User: What is the target, and where does the binder sit?

Reply: The target is a plasmid stabilization system protein. A nanobody covers a site made of strands, neighbouring helices and a loop. Every binding outcome here, like every structure, is computed rather than measured.

User: The target sequence is: MVGSQEFRNKIRSMISQKYNLEFLGSNFDQIASFISESKAQKIYSWVQGVIEKKIQPITISSKKKYKDWRINELMAFRHPFNIDNVEYRIMFIKVKNSFYIEFHLGDHKYYDTVRKSLDLKKGSY

The starting nanobody is: EVQLVESGGGVVQPGGSLRLSCVASRITDSSFFMAWYRQTPGNQRDWLATIRIKGLAFYADSVKGRFTVSRDNAKNTVYLQMNSLRPEDTALYYCRDLVYDYWGQGTLVTVSS

A model of the two together, with the target as the first chain:
Amino acid sequence: MVGSQEFRNKIRSMISQKYNLEFLGSNFDQIASFISESKAQKIYSWVQGVIEKKIQPITISSKKKYKDWRINELMAFRHPFNIDNVEYRIMFIKVKNSFYIEFHLGDHKYYDTVRKSLDLKKGSY
Amino acid sequence: EVQLVESGGGVVQPGGSLRLSCVASRITDSSFFMAWYRQTPGNQRDWLATIRIKGLAFYADSVKGRFTVSRDNAKNTVYLQMNSLRPEDTALYYCRDLVYDYWGQGTLVTVSS
């Protein structure tokens, strides 16, 4: 199993230091500590692929068109994985034309809470 | 172009409470992602809490249960309610607009008997 700090450090190392990266999730460290080394390597490869634009992330649209908001151009992707038959998701949020990035880790209930906070459509891939 | 101004800092005894305010001088879409940080001398600024435009908040473990972030969008103001204060909470407290990366000047909180 990877340590939660090792997991955070590895992901941080893949993202330019100019970005303010926040790791968010109500049980982030607990969930991260249960990730096997092989699952962690798949997550790192996925993050790297998104950063290097080798993966086309799903764009999540807002339910409302906000005049001054750019949230309809979020990079969002999920990497599902199971621990003891419980599915977890990664959610990567970047606002266009900013240096702010959020890396979320949680279950589907947590994912829905975060999605609603940004007025993002339900059922986006 | 946007100025963030913190206020509400001061001297308080352990176990006391303070409420900090952060007022934006102009309305921008940047108020969508706001955060509080604190800094002690010789150290990096530590993240404390983030709040979304609709009020969803996230907290560092060190302050969870004691601090509450809130906002009044009509006043362009974000608040940090600090309860059960400890001497180790003594720091310069900053608000930050996370999208445009603007910082306030900071407001000093001193917790001492």

Reply: Numbering runs sequentially along each chain, not by an antibody scheme. Edited residues always belong to the binder, and the residues they contact belong to the target.

User: The first mutant is L98→I, in CDR3, where leucine packs on target Y100. Would it bind less well than the starting design?

Reply: Yes, it is predicted to bind less well. Isoleucine still meets target Y100, so the contacts don't explain the drop.

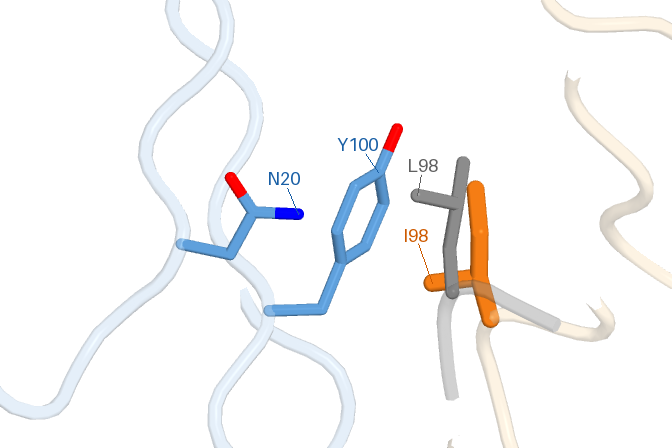
L98→I near target N20 and Y100, with the old side chain gray, the new one orange and target residues blue. Dashes in these pictures mark polar contacts in a single prediction; a bond that most other predictions lack is treated as absent in the text.

User: Take D29→W, F58→I and R96→Y. D29 rests on W69, F58 on L24, H104, Y110 and V114, and R96 grazes N20. Is affinity intact?

Reply: No, predicted affinity drops sharply, and no reliable pose emerges. Losing F58's broad ring may matter, but the edits can't be separated.

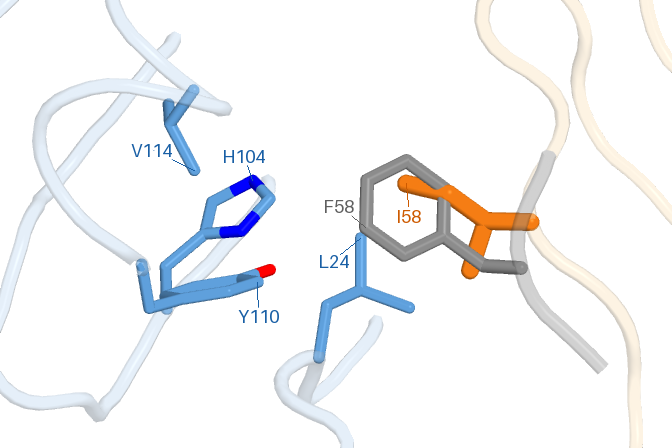
F58→I beside target L24, H104, Y110 and V114.

User: Are L56→F and L98→Y together an improvement? L56, in CDR2, lies against T113 and S117, and L98 against target Y100.

Reply: No, they are a large predicted step backward, with the binder's placement uncertain. Either ring might crowd a space that suits leucine.

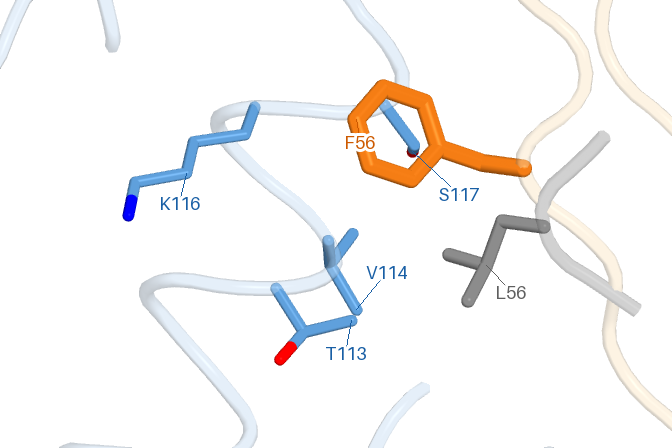
L56→F beside target T113, V114, K116 and S117.

User: Would S30→V, R52→S and L98→R destabilise the complex? S30 has no lasting contact, and L98 meets target Y100. R52 salt-bridges E102, hydrogen-bonds to S117 and packs on L118.

Reply: Yes, the model suggests severe destabilisation and gives no dependable pose. Serine is probably too short to replace arginine's contacts, though the other edits may contribute.

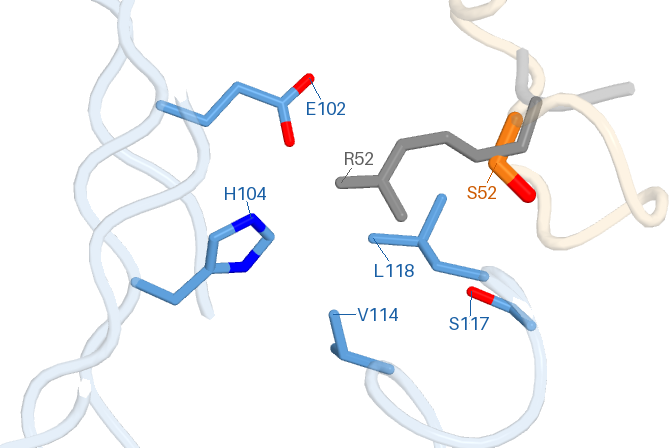
R52→S among target E102, H104, V114, S117 and L118.

User: Would S30→A alone, at that uncommitted CDR1 position, weaken binding?

Reply: No, it is predicted to bind about as well. Alanine makes no steady contact either, so the hydroxyl seems dispensable. The starting design remains the current lead.

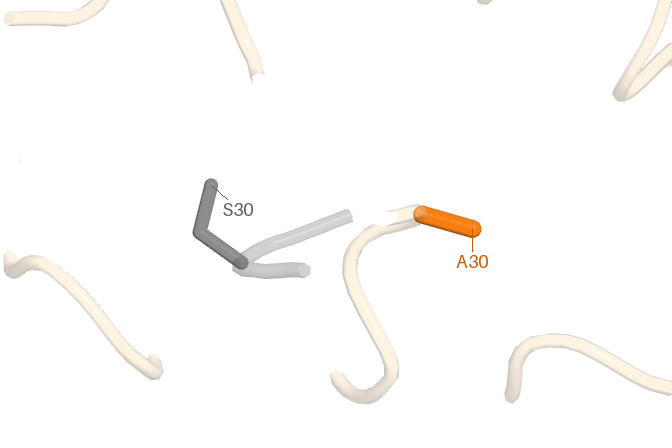
S30→A, with the old binder laid onto the new pose and no target residue close enough to draw.

User: Do S31→L and I53→R preserve affinity? S31 has no regular partner, while I53 packs on W69.

Reply: Predicted affinity actually increases, making this mutant the current lead. Neither new side chain holds a steady contact here, so the gain is unexplained.

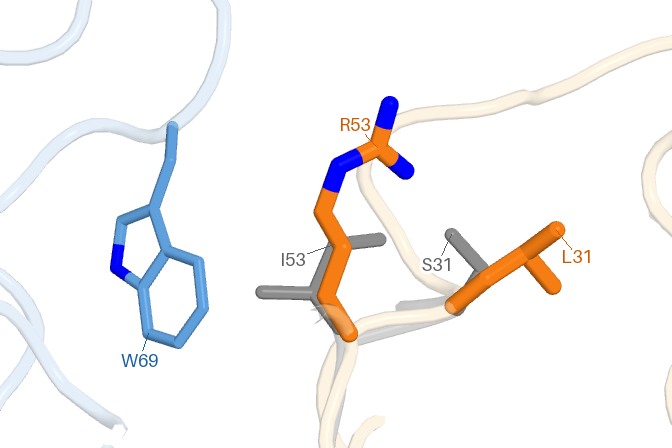
I53→R and S31→L near target W69.

User: Does combining D29→F, K54→D and V99→A improve on that? Binder D29 brushes D68 and W69, K54 salt-bridges D119, and V99 packs on V95.

Reply: No, the prediction is far worse. F29 finds no stable partner, A99 only skims V95, S98 and target Y100, and D54 hydrogen-bonds to S117. Binder R52 gains a bond to H104. Losing both the salt bridge and valine's packing may outweigh those bonds.

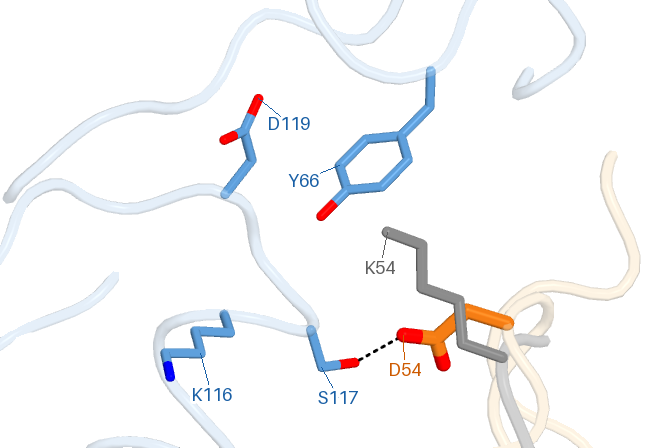
K54→D near target Y66, K116, S117 and D119.

User: Would R52→Y destabilise the complex? That arginine engages E102, S117 and L118.

Reply: No, the complex is predicted to be stabilised, and this becomes the current lead. Tyrosine hydrogen-bonds to E102 and H104 and packs on E102 and L118. Binder F32 gains packing on L118, while binder W47 loses its packing on E22. A ring with a polar tip seems to suit this mixed polar and greasy patch.

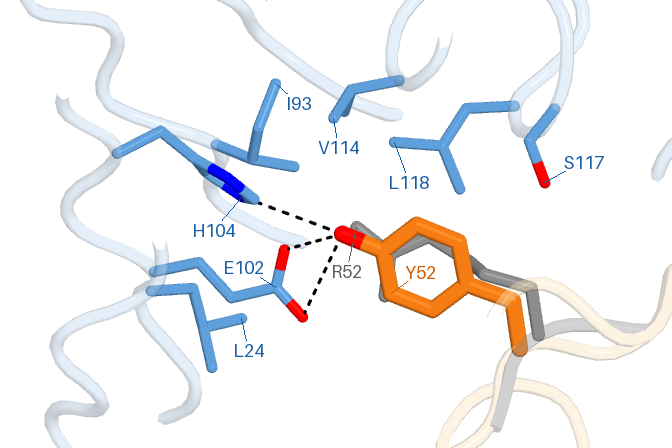
R52→Y among target L24, E102, H104, S117 and L118.

User: Would Y52→S with R53→I bind less well? Y52 has those contacts, and R53 now bonds to the K65 backbone and rests on W69.

Reply: Yes, far less well in the prediction. I53 keeps W69, but S52 hardly reaches S117 and L118. The lost hydrogen bonds and ring packing probably outweigh small gains nearby.

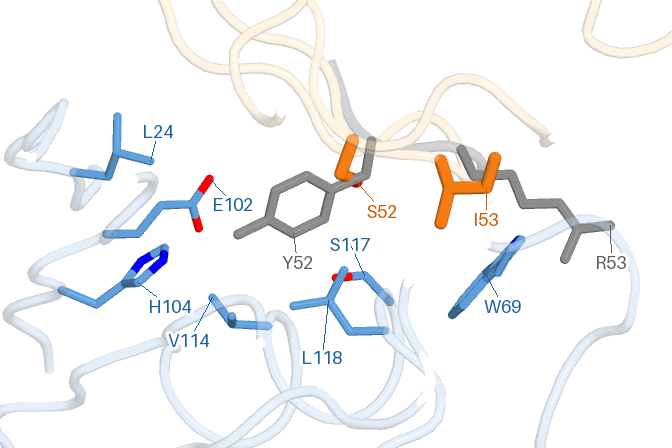
Y52→S and R53→I near target W69, E102, H104 and L118.

User: Does V99→A alone, trimming the side chain against V95, leave affinity intact?

Reply: Yes, predicted affinity holds. A99 makes a backbone hydrogen bond to S98, and binder Y100 picks up I71, perhaps compensating. The current lead keeps valine.

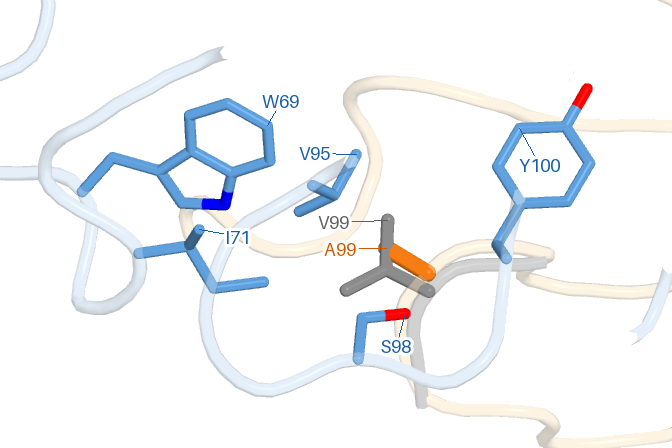
V99→A near target I71, V95, S98 and Y100.

User: Is F33→R with L56→S and L98→I an improvement? F33, in CDR1, contacts target I71, L74, V95, Y100, E102 and L118. L56 covers T113, V114 and S117, and L98 meets target E22 and Y100.

Reply: No, it is a large predicted setback, without a trustworthy pose. Burying a charge in F33's mostly hydrophobic pocket is a plausible cause, though all three edits disturb packed positions.

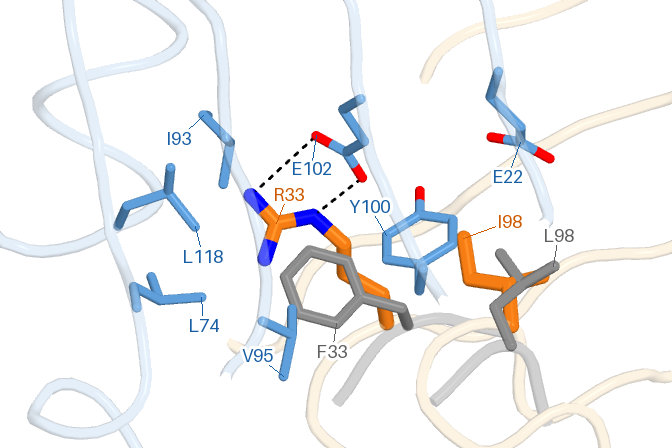
F33→R and L98→I near target E22, L74, V95, Y100 and L118.

User: Would D29→F with V99→A destabilise the complex? In the current lead, binder D29 salt-bridges R70 and V99 packs on V95.

Reply: No, computed stability stays about the same. F29 only grazes R70, while A99 touches V95 and bonds through its backbone to S98. The salt bridge appears expendable. Neither edit is kept.

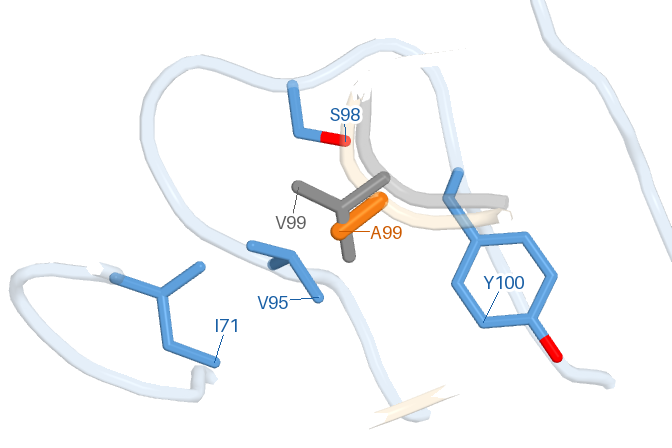
V99→A beside target I71, V95, S98 and Y100.

User: Would D29→F, S30→F and K54→D bind less well? Binder D29 pairs with R70, S30 brushes W69, and K54 pairs with D119 and packs on S117.

Reply: No, this mutant is predicted to bind better and becomes the current lead. F29 packs on R70, and F30 lies on D68 and W69, with a backbone-to-backbone bond to D68. D54 hydrogen-bonds to S117, and binder T50 and V99 gain packing. Wider coverage of the loop may explain the gain, but no edit is isolated. D29→F and K54→D also appeared in a much poorer mutant, so context seems to matter.

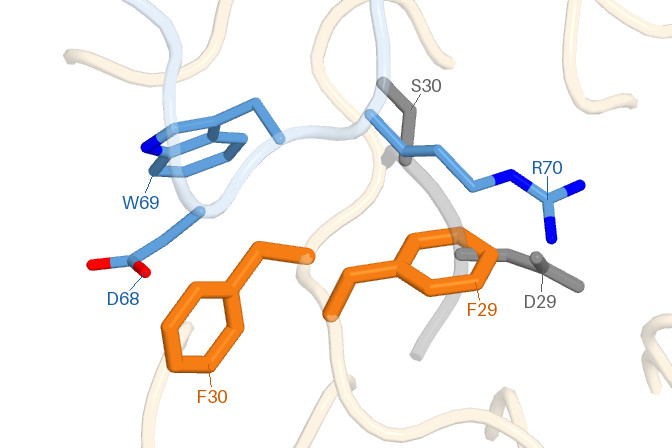
D29→F and S30→F near target D68, W69 and R70, with the old binder laid onto the new pose.

User: Does affinity survive L31→S and R53→I? L31 skims W69, while R53 bonds to the K65 backbone and packs on Y66 and W69.

Reply: No, predicted affinity falls. I53 retains only W69, S31 has no steady contact, and binder F30 loses its D68 bond and W69 packing. The reverted pair may help seat CDR1 on this loop.

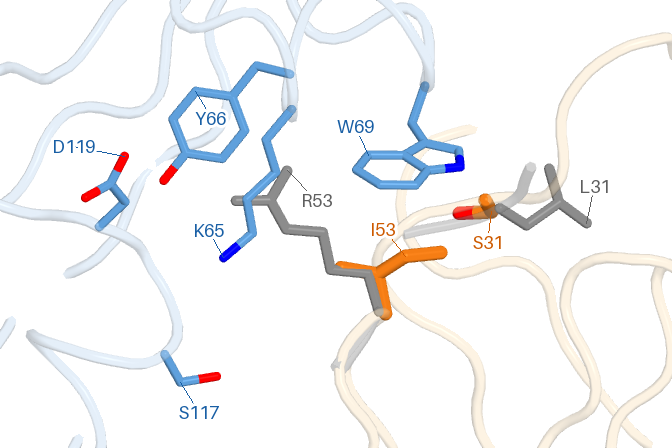
R53→I and L31→S near target K65, Y66 and W69.

User: Do Y52→F and L98→Y improve on the current lead? Y52 bonds to E102 and H104 and packs on L118. L98 packs on target E22 and Y100, its backbone bonding to N20.

Reply: No, the predicted result is far worse, and the pose is unresolved. Phenylalanine lacks the bonding hydroxyl, but L98→Y featured in another large drop, so either could be responsible.

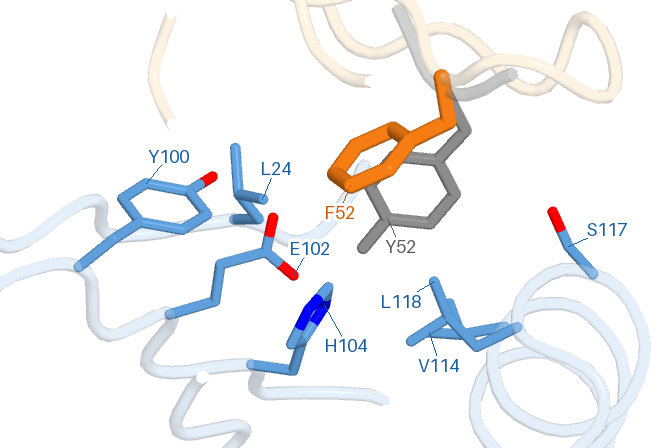
Y52→F near target E102, H104 and L118, with the mutant laid onto the earlier pose.

User: Would F33→L destabilise the complex? The ring contacts target L74, V95, Y100, E102 and L118.

Reply: Yes, severely, according to the model. Leucine reaches only target Y100. Binder F32 also loses Y66, and binder W47 and T50 lose their bonds to E22. Hydrophobicity alone seems insufficient, and the pocket probably needs the ring's size and shape.

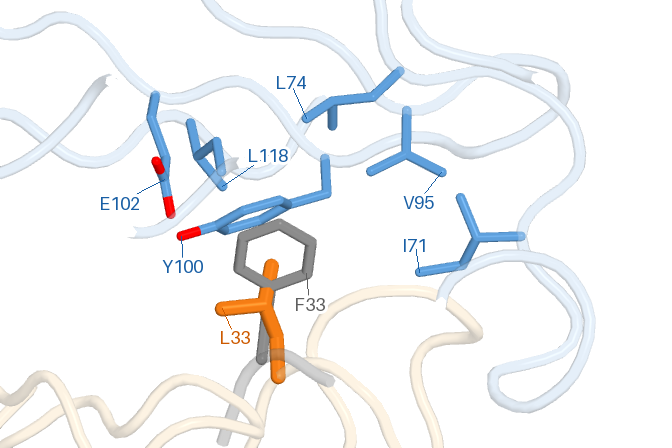
F33→L among target L74, V95, Y100, E102 and L118.

User: Would D54→W with R96→K bind less well? D54 hydrogen-bonds to S117, and R96 to N20.

Reply: Yes, predicted binding is much weaker, with no convincing pose. Tryptophan may be too bulky, or lysine may not reproduce arginine's bond.

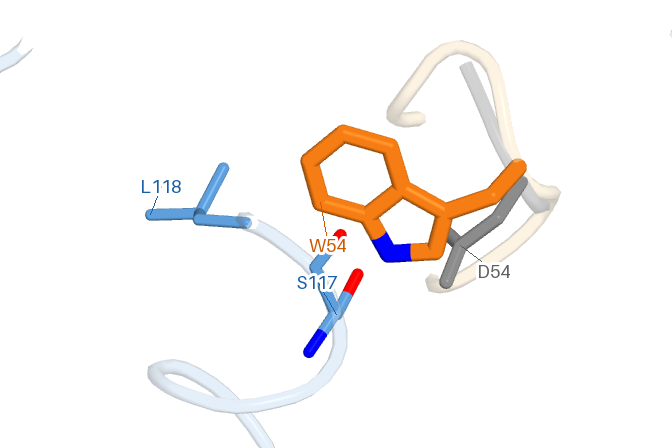
D54→W near target S117 and L118, with the mutant laid onto the earlier pose.

User: Do D54→L and F58→K leave affinity intact? D54 bonds to S117, and F58 packs on L24, H104, Y110 and V114.

Reply: No, predicted affinity drops steeply, and the pose is uncertain. Leucine's side chain cannot hydrogen-bond, and lysine puts charge on a largely nonpolar patch. Either might account for it.

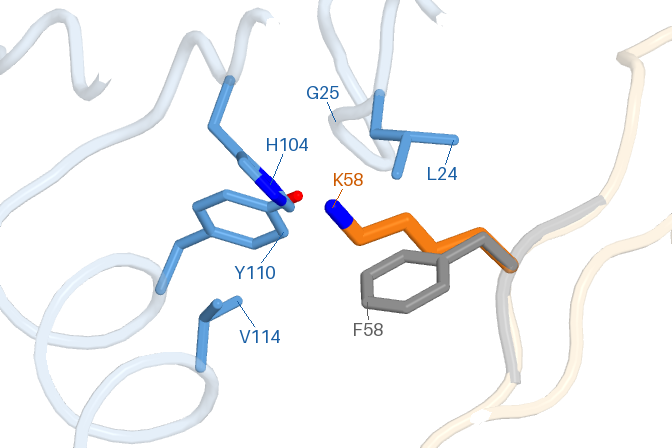
F58→K near target L24, H104, Y110 and V114, with the mutant laid onto the earlier pose.

User: Which design is best overall?

Reply: The current lead, carrying D29→F, S30→F, S31→L, R52→Y, I53→R and K54→D. It is predicted to bind far better than the start, with a confidently modelled interface.

Its sequence is: EVQLVESGGGVVQPGGSLRLSCVASRITFFLFFMAWYRQTPGNQRDWLATIYRDGLAFYADSVKGRFTVSRDNAKNTVYLQMNSLRPEDTALYYCRDLVYDYWGQGTLVTVSS

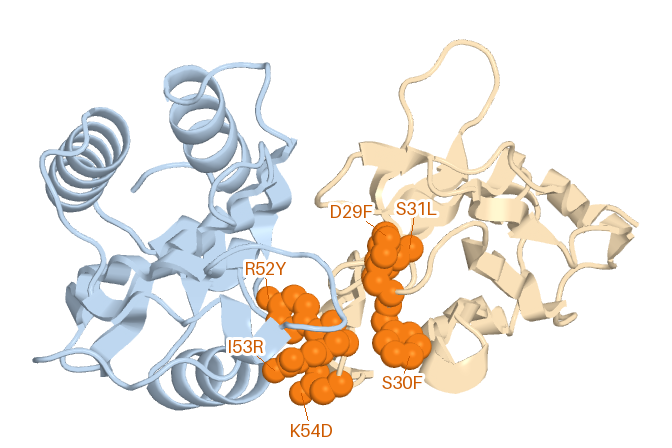
The final complex, target pale blue and binder pale orange, with side chains that differ from the start as orange spheres.

User: What does this target want from a binder?

Reply: The predictions favor aromatic rings across the target's strands and adjoining helix. Single edits give the clearest evidence: phenylalanine at binder 33 filling the pocket around target L74, V95 and L118, tyrosine at 52 bonding to target E102 and H104, and leucine over isoleucine at 98.

Combined edits more tentatively favor binder F29, F30, L31 and R53 around the target's K65 to R70 stretch, and D54 against target S117. They also support keeping binder L56 and F58 against the helix, and R96 by target N20.

The predictions argue against shrinking binder 33 or 52, adding charge at 33 or 58, or enlarging 98, though most of those edits came with others. Binder 99 tolerates alanine, and the salt bridges to target R70, E102 and D119 all appear replaceable when packing and hydrogen bonds make up for them.